# An antibody Fv against a Moraxella single-stranded DNA-binding protein

The starting design is an antibody Fv, with a heavy chain (HC) and a light chain (LC), set against a single-stranded DNA-binding protein from Moraxella. All structures and changes in binding described here come from computation, not laboratory measurement.

Target sequence: MKMLVESINRVKRSGKSKNGNDYTIDVTEVVVKVPYDNADGFGSKFITYPYGKSDNFEKLQTLRGKLPIELDIELGSELNQYSQPVTVVNDIKLPTVKTA

Starting design: VH: EVQLQESGPSLVKPSQTLSLTCSVTGDSVTDHSWSWIRKFPGNKLEYMGYIFFSGSTNYHPSLKSRISITRDTSKNQHYLQLSSVTTEDTATYYCANTNYGYWGEGTLVTVSA VL: DIVLTQSPATLSVTPGDSVSLSCRASQSVIILVHWYQQKSHESPRLLIKYASTLHSGIPSRFSGSGSGTDFTLSINSVETEDFGMYFCQQFDLMPLTFGGGTKLEIK

Residues are numbered sequentially along each chain, not by an antibody numbering scheme. Binder residues carry HC or LC, and unprefixed residues belong to the target.

The Fv sits mostly on the target's strands. In CDR-H2, HC F52 and HC F53 cover D72 to E74 and D91 to K93. HC D31 forms a salt bridge with K93, while HC H32 and HC N99 meet K2. The light chain lays largely nonpolar side chains over V34, P35 and I47, and its CDR-L3 reaches M1, G76 and P85 to T87.

## HC D31Y

With HC D31Y, predicted affinity falls sharply. The aspartate in CDR-H1 pairs with target K93, whereas tyrosine is uncharged and much bulkier. Losing that salt bridge may be the cause, but the variant cannot be placed reliably enough to tell.

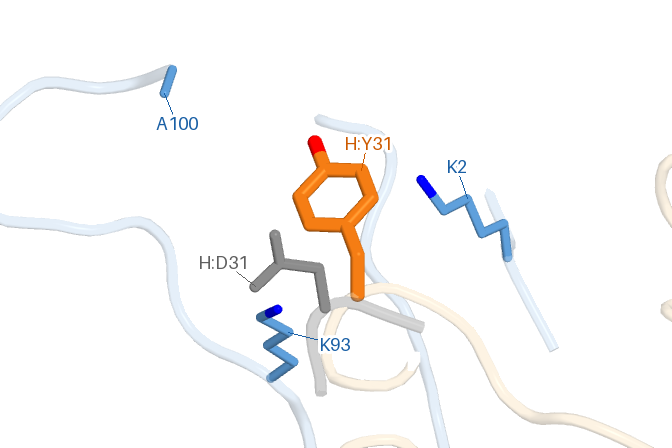
HC D31Y is overlaid on the earlier pose near target K2, K93 and A100, with the old side chain gray, the new one orange and target residues blue. In every panel, a dashed line is a polar contact in that particular model; the text counts only contacts that most of the models share.

## LC T53V and LC M94L

Together, LC T53V and LC M94L are favored by the calculation, and the pair becomes the current lead. In CDR-L2, valine keeps threonine's contact with P35, replacing a hydroxyl with a methyl that should suit the nonpolar ring. In CDR-L3, leucine lies against G76 as methionine did.

The heavy chain also adjusts. HC F53 gains E74 and D91, and HC S54 hydrogen-bonds to E74, while HC Y50 loses E74 and L75 and HC F52 loses D72. Neither substitution can be credited alone.

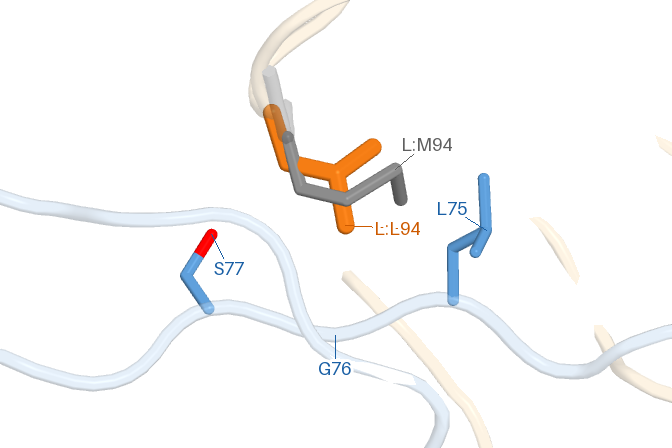
LC M94L is shown beside target L75, G76 and S77.

## HC S54N

The modelled interface deteriorates with HC S54N. Serine at this CDR-H2 position hydrogen-bonds to E74, and the longer asparagine reaches both E74 and D91. That looks like a gain, so the contacts do not explain the result, and serine stays for now.

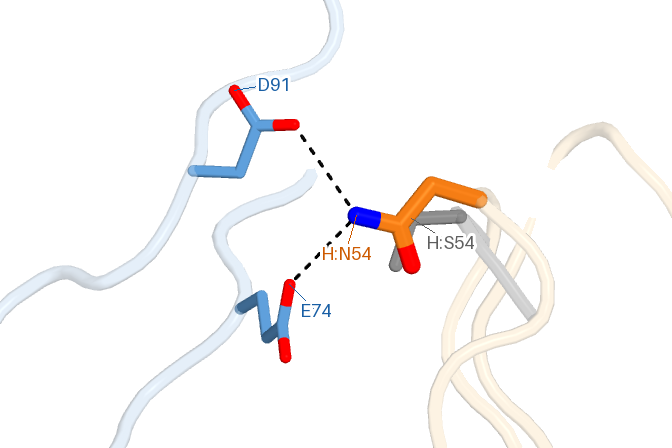
HC S54N is shown with target E74 and D91.

## HC F52V

HC F52V is strongly disfavored by the calculation. Valine still touches E74, as phenylalanine does, but hydrogen bonds disappear elsewhere: between the HC S33 backbone and D72, and between HC N99 and the K2 backbone. The large ring may help seat the neighboring loops in a way that a short, branched side chain cannot.

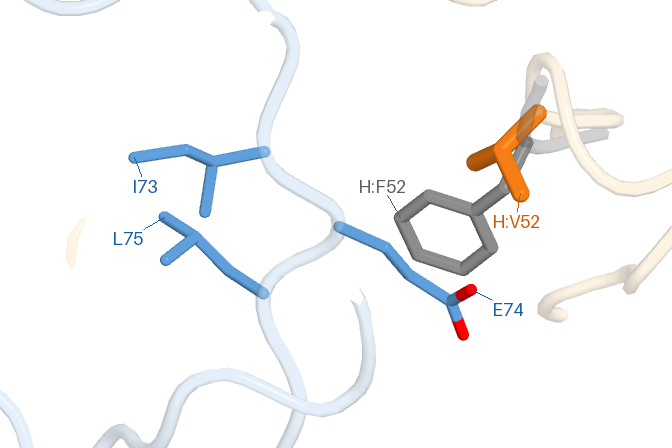
HC F52V is shown against target I73, E74 and L75.

## LC S52G

Predicted affinity rises with LC S52G, which joins the current lead. The CDR-L2 serine hydrogen-bonds to the backbone of D37, in a target loop. Glycine gives up that bond and only grazes D37, but the LC G66 backbone gains a hydrogen bond to N38. Removing the side chain may let this loop settle more comfortably against the light chain.

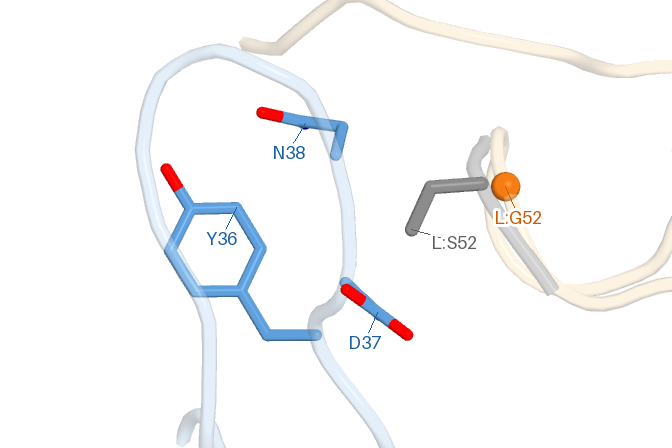
LC S52G is shown beside target Y36, D37 and N38.

## HC F53E

Substituting HC F53E lowers predicted affinity. The phenylalanine rests against D91, I92 and K93. Glutamate retains contact with K93 and forms a salt bridge with K2, but it also brings negative charge close to D72.

CDR-H1 loses contacts too: HC T30 and HC D31 release K93, and HC H32 leaves K2, although HC N99 gains M1. The new ion pair apparently cannot repay the repulsion and lost packing, so phenylalanine stays.

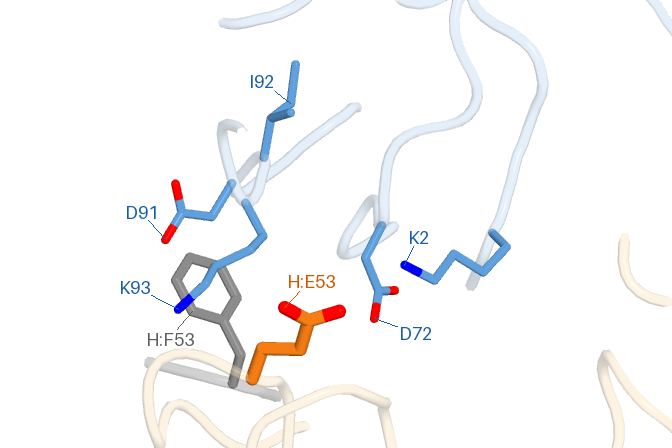
HC F53E is shown among target K2, D72, D91, I92 and K93.

## HC H32N, HC S54N, HC N99L and LC D92S

The modelled interface improves when HC H32N, HC S54N, HC N99L and LC D92S arrive together, and all four are carried forward. HC N32 keeps the contact with K2 and adds a backbone hydrogen bond to D72. HC N54 bonds to E74 and D91, which serine only brushes in the preceding lead. In CDR-H3, HC L99 trades contacts with K2 for nonpolar contact with M1. LC S92 preserves its backbone bond to T87.

Nearby, the HC D31 backbone bonds to K2, HC F52 reaches L75, and HC S56 bonds to E74. Credit cannot be divided. HC S54N was disfavored alone, so it either depends on its surroundings or is offset by the other substitutions.

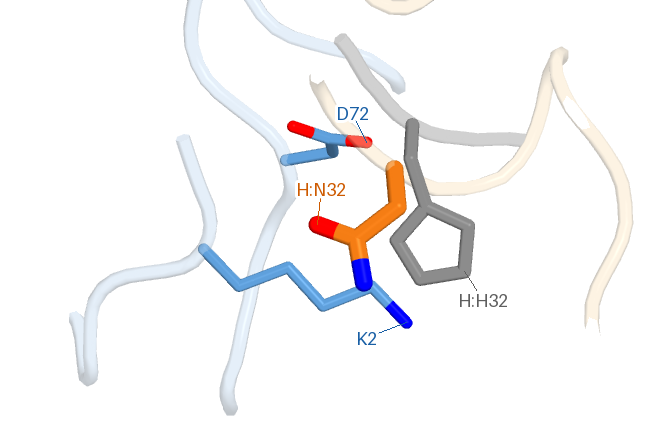
HC H32N is shown with target K2 and D72.

## HC S56D

For HC S56D, the calculation predicts a large loss of affinity. The CDR-H2 serine lies against E74 and hydrogen-bonds to it. Aspartate finds no lasting partner, the Fv shifts position, and HC F52 loses L75. Replacing a hydrogen-bond donor with a carboxylate beside E74 probably turns attraction into repulsion.

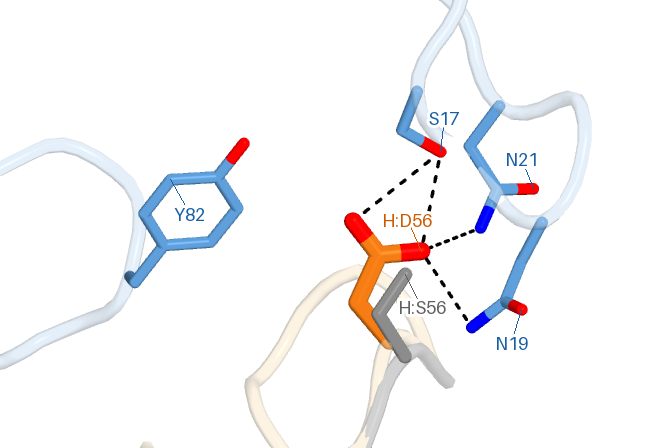
HC S56D is shown with the earlier binder overlaid on the new pose, near target S17, N19, N21 and Y82.

## HC F53Y, LC I30T, LC I31N and LC G52Y

Combining HC F53Y, LC I30T, LC I31N and LC G52Y makes the modelled interface deteriorate severely. No dependable binding arrangement emerges, so only the old contacts offer clues.

In CDR-L1, LC I30 covers I47, and LC I31 lies against V34, Y36 and K45. Polar replacements would suit this largely hydrophobic surface less well. LC Y52 adds bulk beside D37 and N38, and HC Y53 adds a hydroxyl to a ring already surrounded by target residues. This design cannot separate those effects.

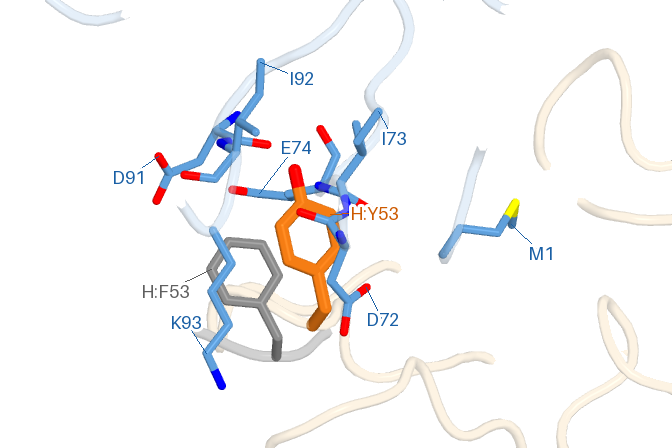
HC F53Y is overlaid on the earlier pose among target M1, D72 to E74 and D91 to K93.

## HC F53Y

On its own, HC F53Y leaves predicted affinity essentially unchanged. Tyrosine keeps most of phenylalanine's contacts and hydrogen-bonds to the backbone of I92 and K93. However, it no longer touches D91, and HC N54 loses its bond to that residue. Elsewhere, LC L93 gains T87.

These changes seem to cancel, and the current lead keeps phenylalanine. The previous design's collapse therefore probably involves its light-chain substitutions.

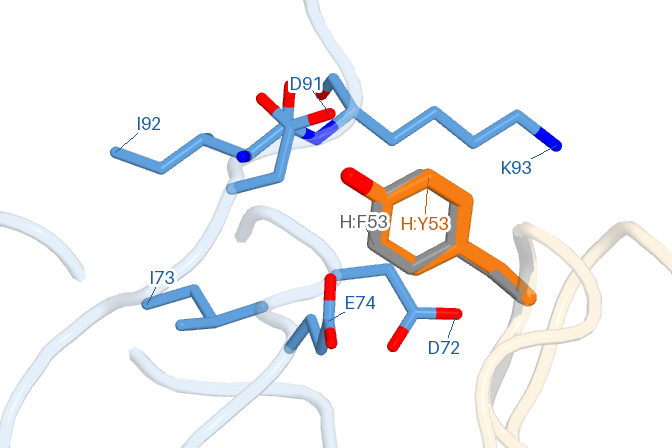
HC F53Y is shown between target D72 to E74 and D91 to K93.

## HC S33I

The calculation favors HC S33I, making this design the current lead. In CDR-H1, serine hydrogen-bonds to the M1 backbone, whereas isoleucine nestles against M1, plausibly a better match for a nonpolar methionine. LC L32 also gains V34, and LC L93 gains T87.

There are costs: HC Y50 and HC L99 lose M1, and HC D31 gives up its backbone bond to K2 and approaches the like-charged D72. The new packing appears to outweigh them.

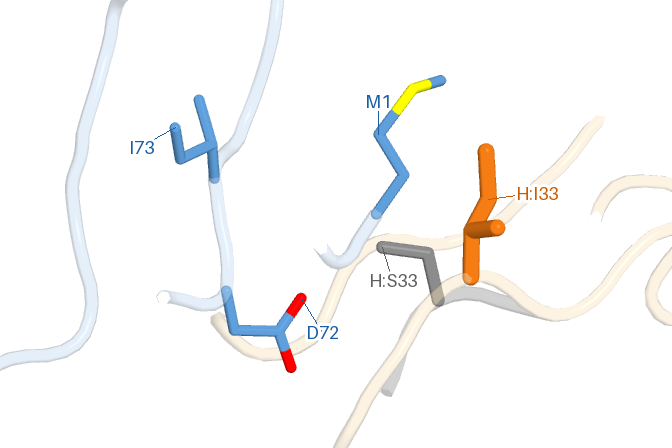
HC S33I is shown with target M1, D72 and I73.

## LC L32F and LC S92H

Predicted affinity drops steeply with LC L32F and LC S92H. In the current lead, LC L32 fits against V34 and I47, and the LC S92 backbone bonds to T87. Both replacements introduce rings that could crowd these sites. The variant has no trustworthy placement, so crowding remains a guess, and either substitution could be responsible.

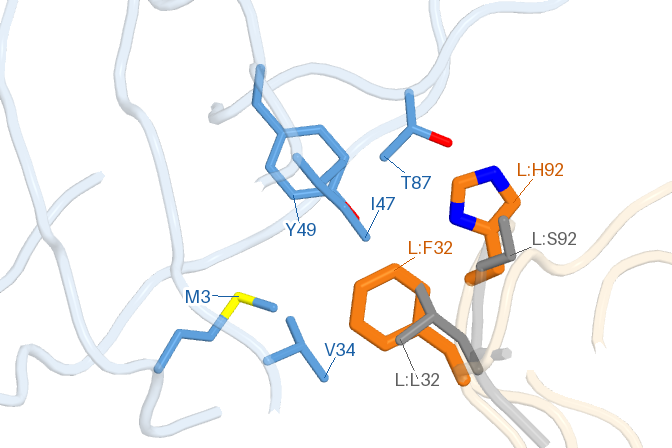
LC L32F and LC S92H are shown near target M3, V34, I47, Y49 and T87.

## HC F53K and LC I31Y

The pairing of HC F53K and LC I31Y is heavily disfavored by the calculation. Lysine might seem suited to the acidic D72, E74 and D91, but it removes the aromatic surface and puts positive charge near K93. Tyrosine may be too large for isoleucine's place against V34, Y36 and K45. Without a reliable structure, neither explanation can be singled out.

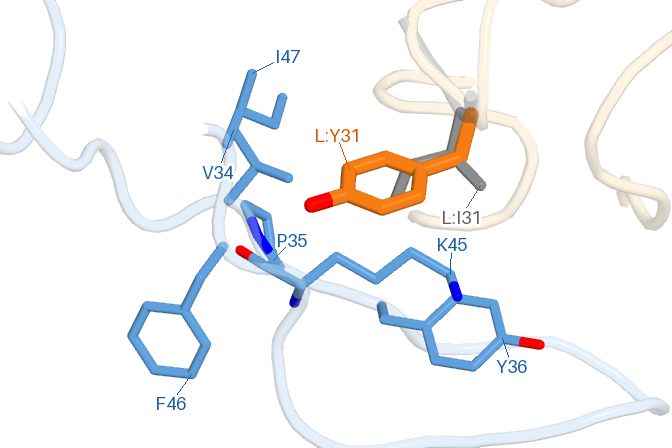
LC I31Y is overlaid on the earlier pose beside target V34 to Y36 and K45 to I47.

## LC L93Q

The modelled interface holds about level with LC L93Q. The CDR-L3 leucine spans P85, V86 and T87, while glutamine touches just P85 and hydrogen-bonds to its backbone. The polar bond seems to compensate for the reduced packing, and leucine is retained.

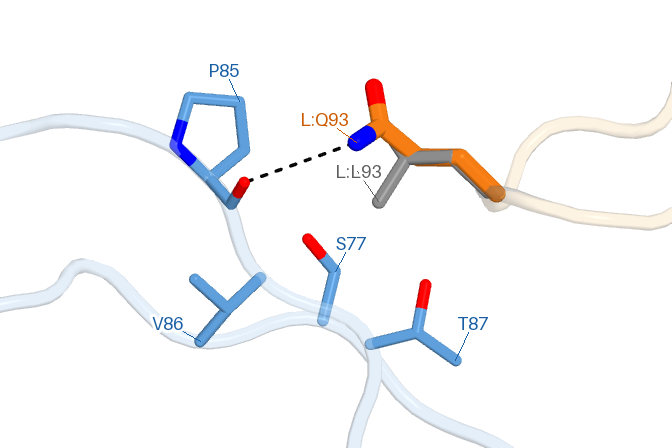
LC L93Q is shown along target S77, P85, V86 and T87.

## HC T30Q

HC T30Q makes little difference to predicted affinity and is not adopted. The CDR-H1 threonine bonds to K93 through its backbone, whereas glutamine makes only glancing contact. That bond apparently contributes little here.

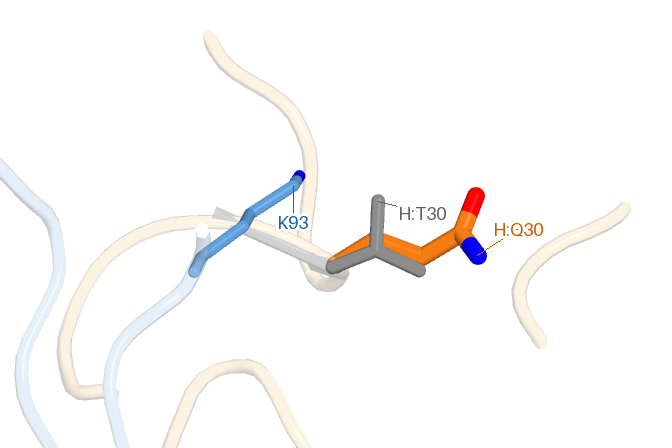
HC T30Q is shown beside target K93.

## The final design

The best design overall carries HC H32N, HC S33I, HC S54N and HC N99L, together with LC S52G, LC T53V, LC D92S and LC M94L. Its modelled interface is confidently placed and much improved over the start.

Final design: VH: EVQLQESGPSLVKPSQTLSLTCSVTGDSVTDNIWSWIRKFPGNKLEYMGYIFFNGSTNYHPSLKSRISITRDTSKNQHYLQLSSVTTEDTATYYCANTLYGYWGEGTLVTVSA VL: DIVLTQSPATLSVTPGDSVSLSCRASQSVIILVHWYQQKSHESPRLLIKYAGVLHSGIPSRFSGSGSGTDFTLSINSVETEDFGMYFCQQFSLLPLTFGGGTKLEIK

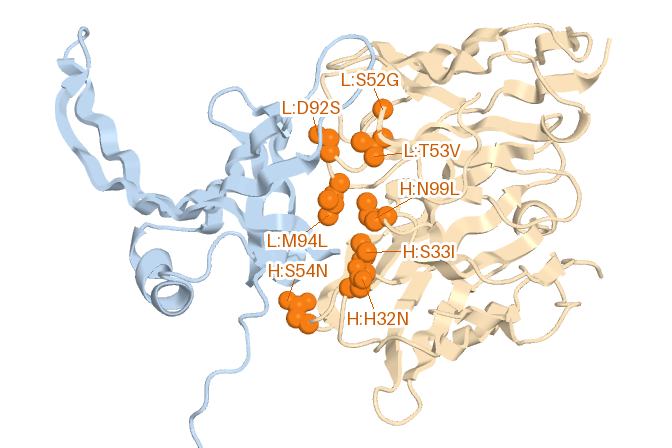
The whole final complex is shown with the target pale blue, the binder pale orange and the side chains that differ from the start as orange spheres.

## What this target wants from a binder

The predictions favor aromatic residues over the target's D72 to L75 and D91 to K93: phenylalanine at HC 52, and phenylalanine or tyrosine at HC 53. Around them, they favor aspartate at HC 31 to pair with K93, serine at HC 56 to bond with E74, and isoleucine at HC 33 against M1. Asparagine at HC 54 reaches E74 and D91 but is favored only as part of a group.

On the light chain, the favored designs keep aliphatic residues at LC 30 to 32 over V34 and I47, though these positions were never varied singly. They also have valine at LC 53 against P35 and glycine at LC 52 beside the D37–N38 loop. HC 30 and LC 93 each tolerate glutamine.

The calculations argue against acidic residues at HC 53 or HC 56, shrinking HC F52, and replacing HC D31 with tyrosine. Combinations that make CDR-L1 polar or bulkier are also disfavored. Extra hydrogen bonds alone are a poor guide to predicted affinity on this surface.